The surface in question is the side of a helix, together with a neighbouring strand and nearby loops, on a HicB family protein from Alphaproteobacteria. It presents a mixture of nonpolar, polar and charged groups to the binder, a nanobody of 122 residues.

The target sequence is: MSGGSIAPMNDLLEIDGETVIVTFDPEIRMLRGAFIGLSGGADFYATTIPDLIEEGRRSLAVYLCLCRERGIEPRPKVA

The starting nanobody is: QVQLVESGGGLVQPGGSLRLSCAASGFTFRDQLSTWVRQAPGKGPEWIADIDPDGGGNRDDSTKGRFTISRDNAKNTLYLQMTSLKPEDTALYYCTAAVVGRRSSGIFFYYRGPGTQVTVSS

Modelled complex:
């Protein structure tokens, strides 16, 4: 009943101000990061948390660049 | 599963040419918005050119004169032909592919390769 569940299904990270859900993919033995505050997906993978954070920064930067060039809103509308 | 692997980078003299390749597996470029993006050290990513599923695309004005995007559907490979290279073209070049989903007017998911280094130096 208490919040003593140390290992929920997903862990959260923050990368450059964006929230990331982190999961482990046992088939490829890698961590997977997925942004939850964006209009689309920019999933990224690594074998360690520090490497995953770096991959996430790259993924976010490229995603934002592509959105800007195409005139696409990178985040869902608030209302 | 989905993989993009860039190649063809290297050290080249100013004025030289390079052809970058991006081999895809797990999807086809025909069905995706495909894009070349570069990032120089200490700078944000810079869009270079894209090619739509229908073969149309957008290019930065400078890439129209020096850089040409193309694809080979039989080989499932995206290309960037670079000519008249300058030191300021030094960067890590990424190939990306994006699913343009029905449920949104924009990019739904995108995939990115590890990049290939281009260094233009005498």
């Amino acid at each position: 009943m208490s919040g003593g569940s140390i290992a929920p299904m997903n862990d959260l990270l923050e990368i450059d101000g964006e929230t990331v859900i982190v999961t482990f993919d046992p088939e490829i033995r890698m961590l997977r990061g997925a942004f939850i505050g964006l209009s689309g997906g920019a999933d990224f993978y690594a074998t360690t948390i520090p490497d995953l954070i770096e991959e996430g920064r790259r993924s976010l930067a490229v995603y934002l660049c592509l959105c800007r060039e195409r005139g696409i809103e990178p985040r869902p509308k608030v209302a | 599963q989905v993989q993009l692997v860039e190649s063809g980078g290297g050290l080249v003299q100013p004025g030289g040419s390079l052809r970058l390749s991006c081999a895809a597996s797990g999807f086809t470029f025909r069905d995706q918005l495909s894009t070349w993006v570069r990032q120089a050290p200490g700078k944000g990513p810079e869009w270079i050119a894209d090619i739509d599923p229908d073969g149309g695309g957008n290019r930065d004005d400078s890439t129209k004169g020096r850089f040409t995007i193309s694809r080979d559907n039989a080989k499932n490979t995206l290309y960037l032909q670079m000519t008249s290279l300058k030191p300021e073209d030094t960067a890590l070049y990424y190939c990306t592919a994006a699913v343009v989903g029905r449920r949104s007017s924009g990019i739904f998911f995108y995939y990115r390769g590890p990049g290939t280094q281009v260094t233009v130096s005498s």

Every structure and every gain or loss in binding described here comes from computation, and none has been checked by measurement. Residues are numbered sequentially along each chain, not by an antibody scheme. All replacements are in the nanobody, and each mutant is made from and compared with the template, meaning the best design so far. The first template is the starting nanobody, which cannot be placed on the target with confidence.

The Phe109Ser + Tyr110Asp mutant and the template bind the target about equally: true or false? False; the mutant is predicted to bind worse. Two aromatic side chains in the binder's CDR3 loop give way to small polar ones, one of them charged. This may remove surface useful for packing, but neither design has a dependable pose, so no contacts explain the result. The template stays.

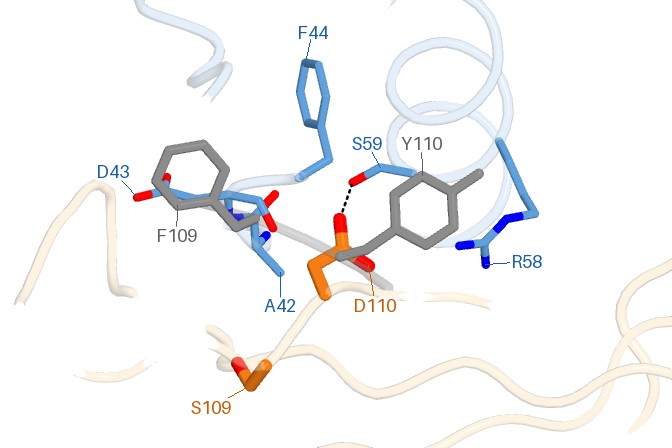
Phe109Ser + Tyr110Asp near target Ala42, Asp43, Phe44, Arg58 and Ser59, with the old binder laid onto the new pose, old side chains in gray, new ones in orange and target residues in blue. Dashes in these pictures mark polar contacts in a single prediction; only those that persist from model to model count as bonds in the text.

After Ile107Gly, does the nanobody bind more or less avidly? More avidly, according to the prediction. The binder now settles into a defined position, with Gly107 of CDR3 just grazing target Ser39, Tyr63 and Ile72. Glycine has no side chain to pack, so the benefit probably comes from removing bulk or letting the loop bend in a way that branched isoleucine resists. This mutant becomes the template.

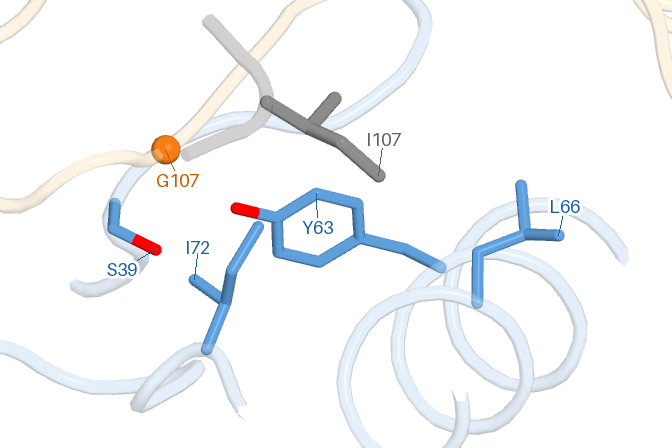
Ile107Gly beside target Ser39, Tyr63, Leu66 and Ile72.

Would Phe29Ser + Gly107Ile be preferred over the template for engaging the target? No, the template is expected to bind better. Binder Phe29, in CDR1, has no lasting contact to lose, while Gly107 lies lightly against the target. With both replaced, the placement becomes uncertain again. The return of isoleucine is the likelier cause, given the previous mutant, though Ser29 may contribute. Neither replacement is kept.

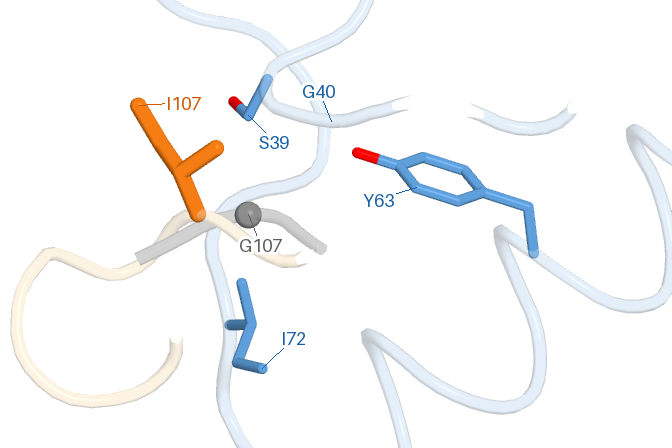
Gly107Ile beside target Ser39, Gly40, Tyr63 and Ile72.

Does Gly107Asn + Tyr110Asn outperform the template at binding? No, it is predicted to underperform by a wide margin. In the template, binder Tyr110 rests against target Gly41, Ala42, Val62 and Tyr63. It also forms a main-chain hydrogen bond with target Gly41 and bonds to the backbone of target Ser59. The mutant has no reliable pose. Small, polar asparagine seems a poor filler for this largely nonpolar site, but losing the binder's Gly107 could matter as much. The template is unchanged.

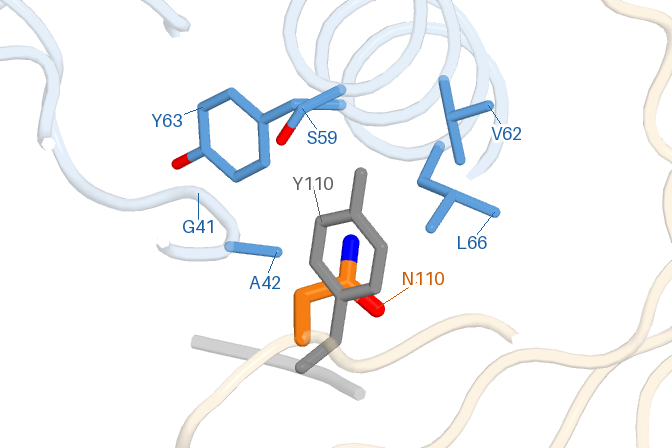
Tyr110Asn among target Gly41, Ala42, Ser59, Val62 and Tyr63, with the mutant laid onto the template's pose.

Does Phe109His + Tyr110Leu confer improved recognition of the target? Yes, predicted recognition improves greatly. Binder Phe109 lies against target Gly40 and Gly41, whereas His109 lies against Gly41 and Ala42. Binder Leu110 keeps the main-chain bond to target Gly41 and nestles among Ala42, Ser59, Val62 and Tyr63, giving up tyrosine's bond to the Ser59 backbone. Elsewhere, binder Arg112 gains a hydrogen bond to target Ser59 and binder Phe108 reaches target Cys67, while binder Tyr94 leaves target Arg58.

Leucine may fit between strand and helix more comfortably than a large ring does, although the two replacements cannot be credited separately. Both pass into the new template.

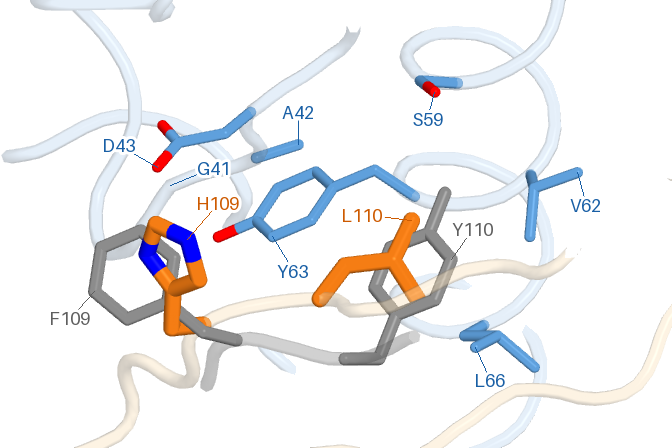
Phe109His + Tyr110Leu with target Gly41, Ala42, Asp43, Ser59, Val62 and Tyr63.

The Gly107Tyr + Leu110Phe mutant and the template bind about equally: true or false? False; the computed binding is far worse. Where binder Gly107 only brushes target Ser39 and Gly40, Tyr107 presses on both and on Gly41, and hydrogen-bonds to the Gly41 backbone. Binder Phe110 retains leucine's contacts and adds target Leu66. However, binder His109 comes away from target Gly41 and Ala42, and binder Phe108 from target Cys67. The larger rings seem to gain their contacts at their neighbours' expense, and the template stands.

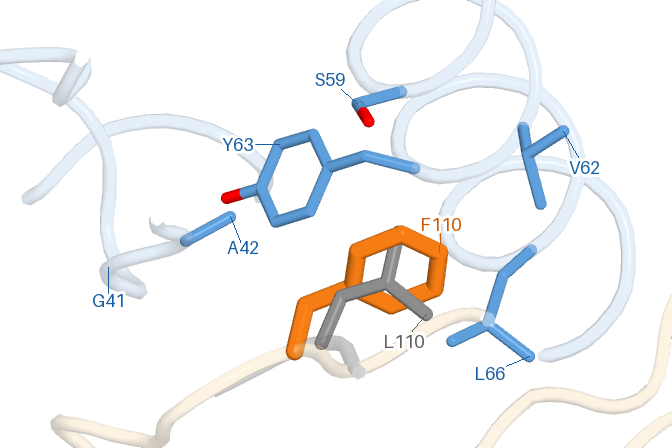
Leu110Phe among target Gly41, Ala42, Ser59, Val62, Tyr63 and Leu66.

After Gly106Trp + His109Leu, is the target bound more or less avidly? Much less avidly, the prediction says. Binder Gly106 skims target Ile72, whereas Trp106 lies on target Gly40 and Gly41. Binder Leu109 keeps histidine's contact with target Gly41 but not with Ala42, which binder Leu110 also loses. Binder Phe108 trades target Cys67 for Gly40, and binder Tyr94 meets target Arg58, which now has the binder's Arg112 close by. A displaced loop and repulsion between the arginines could both be costly. Neither replacement is carried forward.

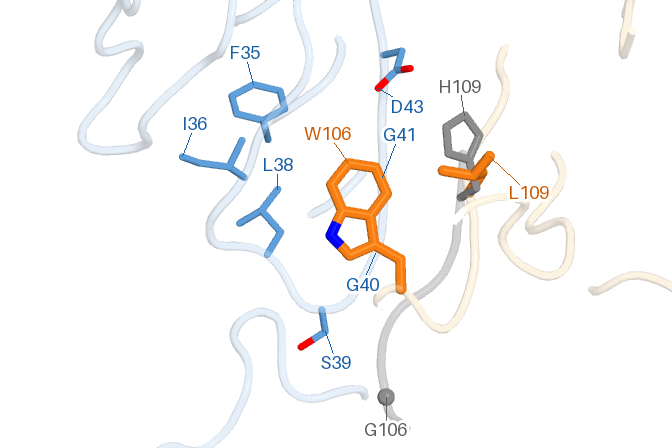
Gly106Trp + His109Leu near target Leu38, Ser39, Gly40, Gly41 and Asp43, with the old binder laid onto the new pose.

Would Gly106His + Phe108Tyr be preferred over the template? No, the template is predicted to bind far better. Its Phe108 makes a main-chain hydrogen bond with target Gly41 and sets its ring against target Tyr63, Leu66, Cys67 and Ile72, while its Gly106 hardly meets the target. The mutant cannot be positioned reliably. A hydroxyl may be unwelcome on that greasy patch, or histidine may restrict the loop, and this pair cannot distinguish the two. The template stays.

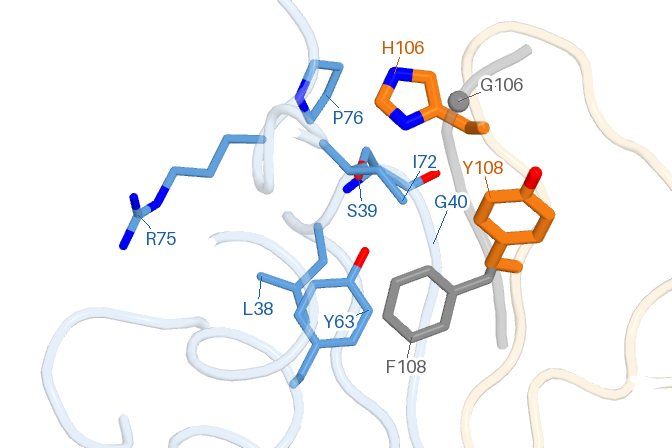
Gly106His + Phe108Tyr near target Ser39, Gly40, Tyr63, Ile72 and Pro76, with the mutant laid onto the template's pose.

Does Asp50Glu + Arg103Tyr outperform the template at binding? Yes, and by a large predicted margin. In the binder's CDR2, Glu50 preserves the salt bridge that Asp50 makes with target Arg70, using a longer side chain. In CDR3, Arg103 has no persistent partner, but Tyr103 lies across target Ser39, Gly40 and Gly41. Glycines leave the backbone exposed, offering a flat surface that suits an aromatic ring.

Binder Gly107 also gains a main-chain hydrogen bond with target Ser39, binder Ser105 settles against the same serine, and target Leu66 contacts binder Val37 in place of Thr35. The loop appears better seated, though the share owed to each replacement is unknown. Both enter the template.

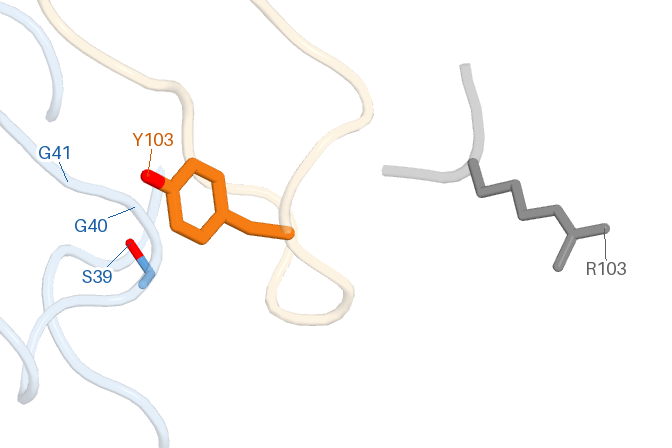
Arg103Tyr with target Ser39, Gly40 and Gly41, the old binder laid onto the new pose.

Does Gly106Val + Gly107Arg improve recognition of the target? No, modelled recognition worsens sharply. Binder Val106 leans on target Gly40, where glycine only grazes Ser39 and Ile72. Binder Arg107 makes glancing contact with target Ser39 and Gly40 and lacks glycine's main-chain bond to Ser39. Binder Tyr103 loses both of those residues, and binder Thr35 loses its hydrogen bond to target Arg70, although binder Arg112 picks up target Val62. One or both glycines probably allow a turn that larger residues distort. The template keeps both.

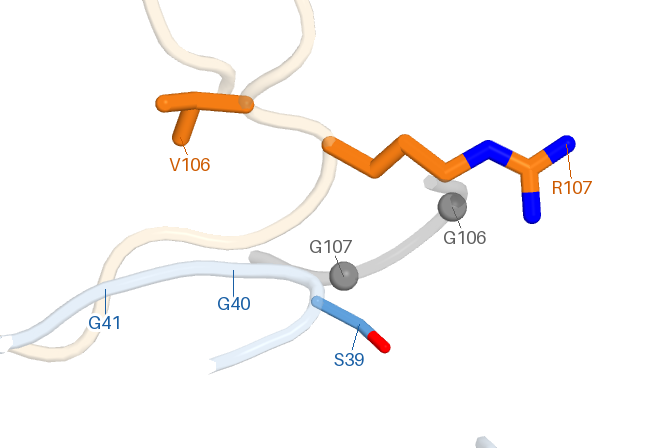
Gly106Val + Gly107Arg with target Ser39, Gly40 and Gly41, the old binder laid onto the new pose.

After Glu50Trp, does the nanobody bind more or less avidly? Far less avidly, by prediction. Tryptophan cannot reproduce the salt bridge between binder Glu50 and target Arg70, and no trustworthy pose remains. Since aspartate and glutamate both form that bridge, the missing negative charge is a plausible cause, as is the bulk of the new ring. Glu50 stays in the template.

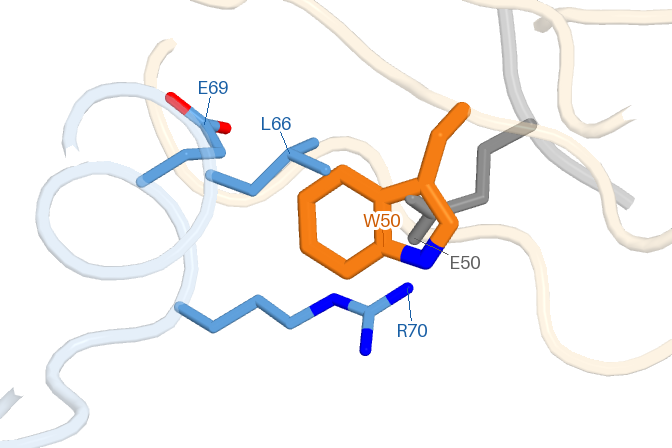
Glu50Trp beside target Leu66, Glu69 and Arg70.

Would Tyr103Arg + Phe108Tyr be preferred for engaging the target? No, the template is expected to bind much better. Binder Arg103 merely brushes target Leu38, Ser39 and Gly40, in place of tyrosine's fuller packing. Binder Tyr108 still meets target Leu66 and Ile72, but loses Tyr63 and the main-chain bond to Gly41. Binder Val37 leaves target Val62 and Leu66, and binder Thr35 no longer bonds to target Arg70, while binder Arg112 gains contact with target Arg58 and Val62. Either replacement could drive this loosening, and neither is kept.

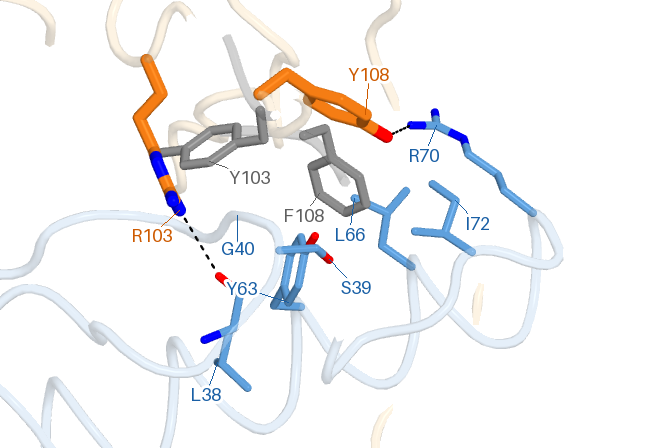
Tyr103Arg + Phe108Tyr with target Leu38, Ser39, Gly40, Tyr63, Leu66 and Ile72.

Does Gly107Thr outperform the template? No, it underperforms in predicted binding. Binder Thr107 touches target Ser39 and Gly40 and hydrogen-bonds to both, the latter through the target's backbone. Yet glycine's main-chain pairing with Ser39 disappears, binder Tyr103 loses target Ser39 and Gly41, and binder Ser105 also parts from Ser39. Even a modest side chain with bonds of its own appears to unsettle the surrounding loop. The template retains Gly107.

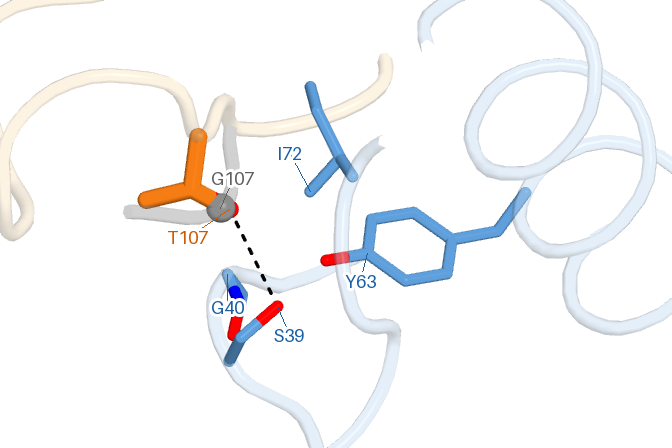
Gly107Thr beside target Ser39, Gly40, Tyr63 and Ile72.

Does Phe108Tyr alone confer improved recognition? No, computed recognition is far poorer. Binder Phe108 pairs with the backbone of target Gly41 and sits against Tyr63, Leu66 and Ile72, whereas the mutant finds no convincing placement. The only difference is a hydroxyl, which probably crowds the patch or is buried without a good partner. This replacement is harmful enough that it could account for the earlier pairs containing it, though that does not clear their other replacements. The template is unchanged.

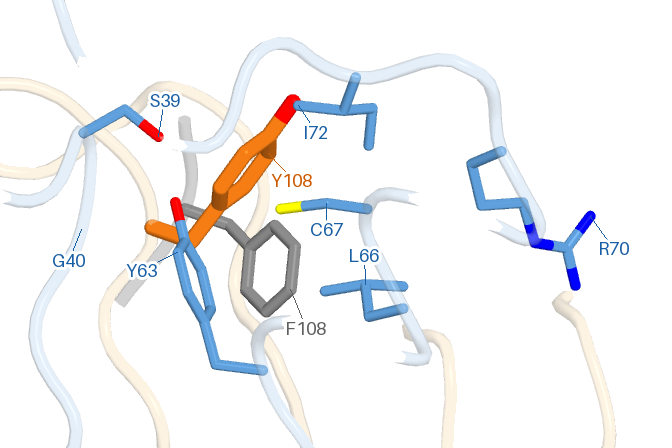
Phe108Tyr among target Tyr63, Leu66, Cys67, Arg70 and Ile72.

The Leu110Asp mutant and the template bind about equally: true or false? False; the mutant is predicted to bind far worse. Binder Leu110 bonds to the backbone of target Gly41 and fills the space bounded by Ala42, Ser59, Val62 and Tyr63. With aspartate, the pose becomes uncertain. Taking a charged group out of water and into nonpolar surroundings is costly, which is the likely explanation. Leucine stays.

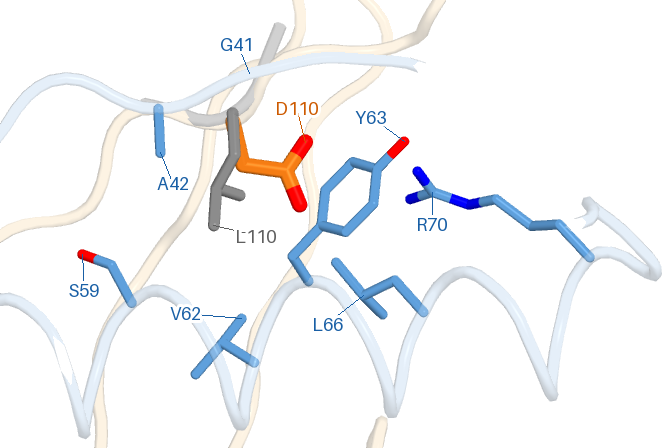
Leu110Asp among target Gly41, Ala42, Ser59, Val62 and Tyr63, with the mutant laid onto the template's pose.

After Tyr103Gln + Leu110Arg, is the target bound more or less avidly? Much less avidly, as modelled. The binder gives up both the ring covering target Ser39 to Gly41 and the leucine lodged between strand and helix, and it can no longer be placed with confidence. Glutamine offers less flat surface, and arginine is probably too long and too polar for leucine's site, but their effects are not separable. The template stands.

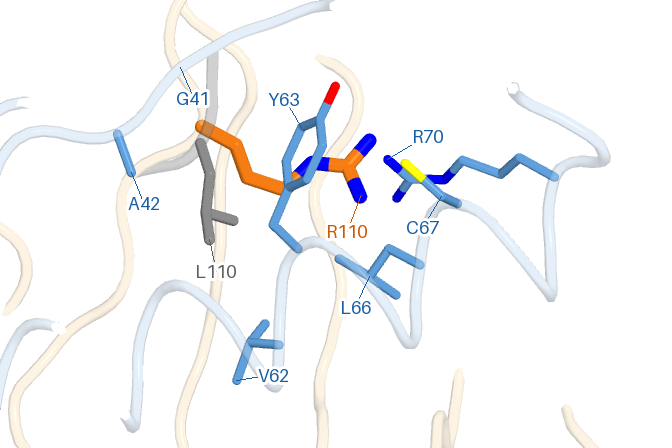
Leu110Arg among target Gly41, Ala42, Val62, Tyr63 and Leu66, with the mutant laid onto the template's pose.

The best design overall carries Asp50Glu + Arg103Tyr + Ile107Gly + Phe109His + Tyr110Leu. It is predicted to bind far better than the starting nanobody, and its interface is modelled with confidence.

Its sequence is: QVQLVESGGGLVQPGGSLRLSCAASGFTFRDQLSTWVRQAPGKGPEWIAEIDPDGGGNRDDSTKGRFTISRDNAKNTLYLQMTSLKPEDTALYYCTAAVVGRYSSGGFHLYRGPGTQVTVSS

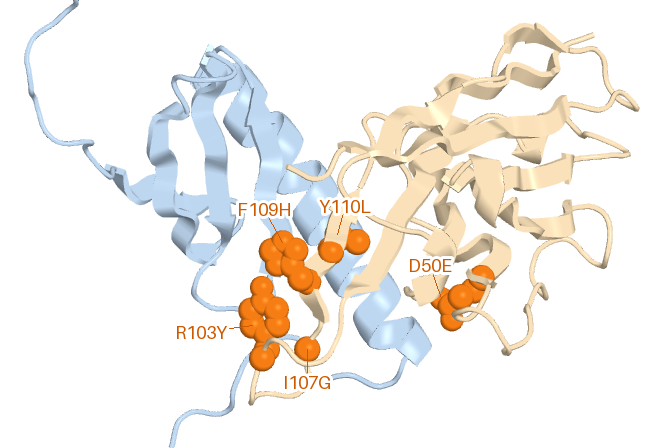
The whole final complex, with the target in pale blue, the binder in pale orange and the side chains that differ from the start as orange spheres.

On this target, the predictions favor a CDR3 that pairs backbone to backbone, through binder Gly107 to target Ser39 and through binder Phe108 and Leu110 to target Gly41. They favor phenylalanine at binder position 108 for the patch of target Tyr63, Leu66 and Ile72, and a medium-sized aliphatic residue at 110 for the space by target Ala42, Val62 and Tyr63. Flat rings at binder positions 103 and 109 appear to suit the target's glycine-rich stretch, though each arrives alongside another replacement.

Along the target helix, the favored design keeps an acidic side chain at binder position 50 facing target Arg70, which binder Leu33 and Thr35 also engage. The framework takes part too: binder Val37, Pro45, Trp47 and Tyr94 cover the helix face from target Ala61 to Glu69, and binder Arg112 forms a salt bridge with target Glu55 and a hydrogen bond with Ser59.

In the binder, the predictions argue against a side chain at 107, a hydroxyl on the ring at 108, a charge at 110 and tryptophan at 50. Bulk at 106 or 110 is also suspect, on the weaker evidence of paired replacements. They favor keeping the whole loop seated over adding contacts at one residue while its neighbours lose theirs.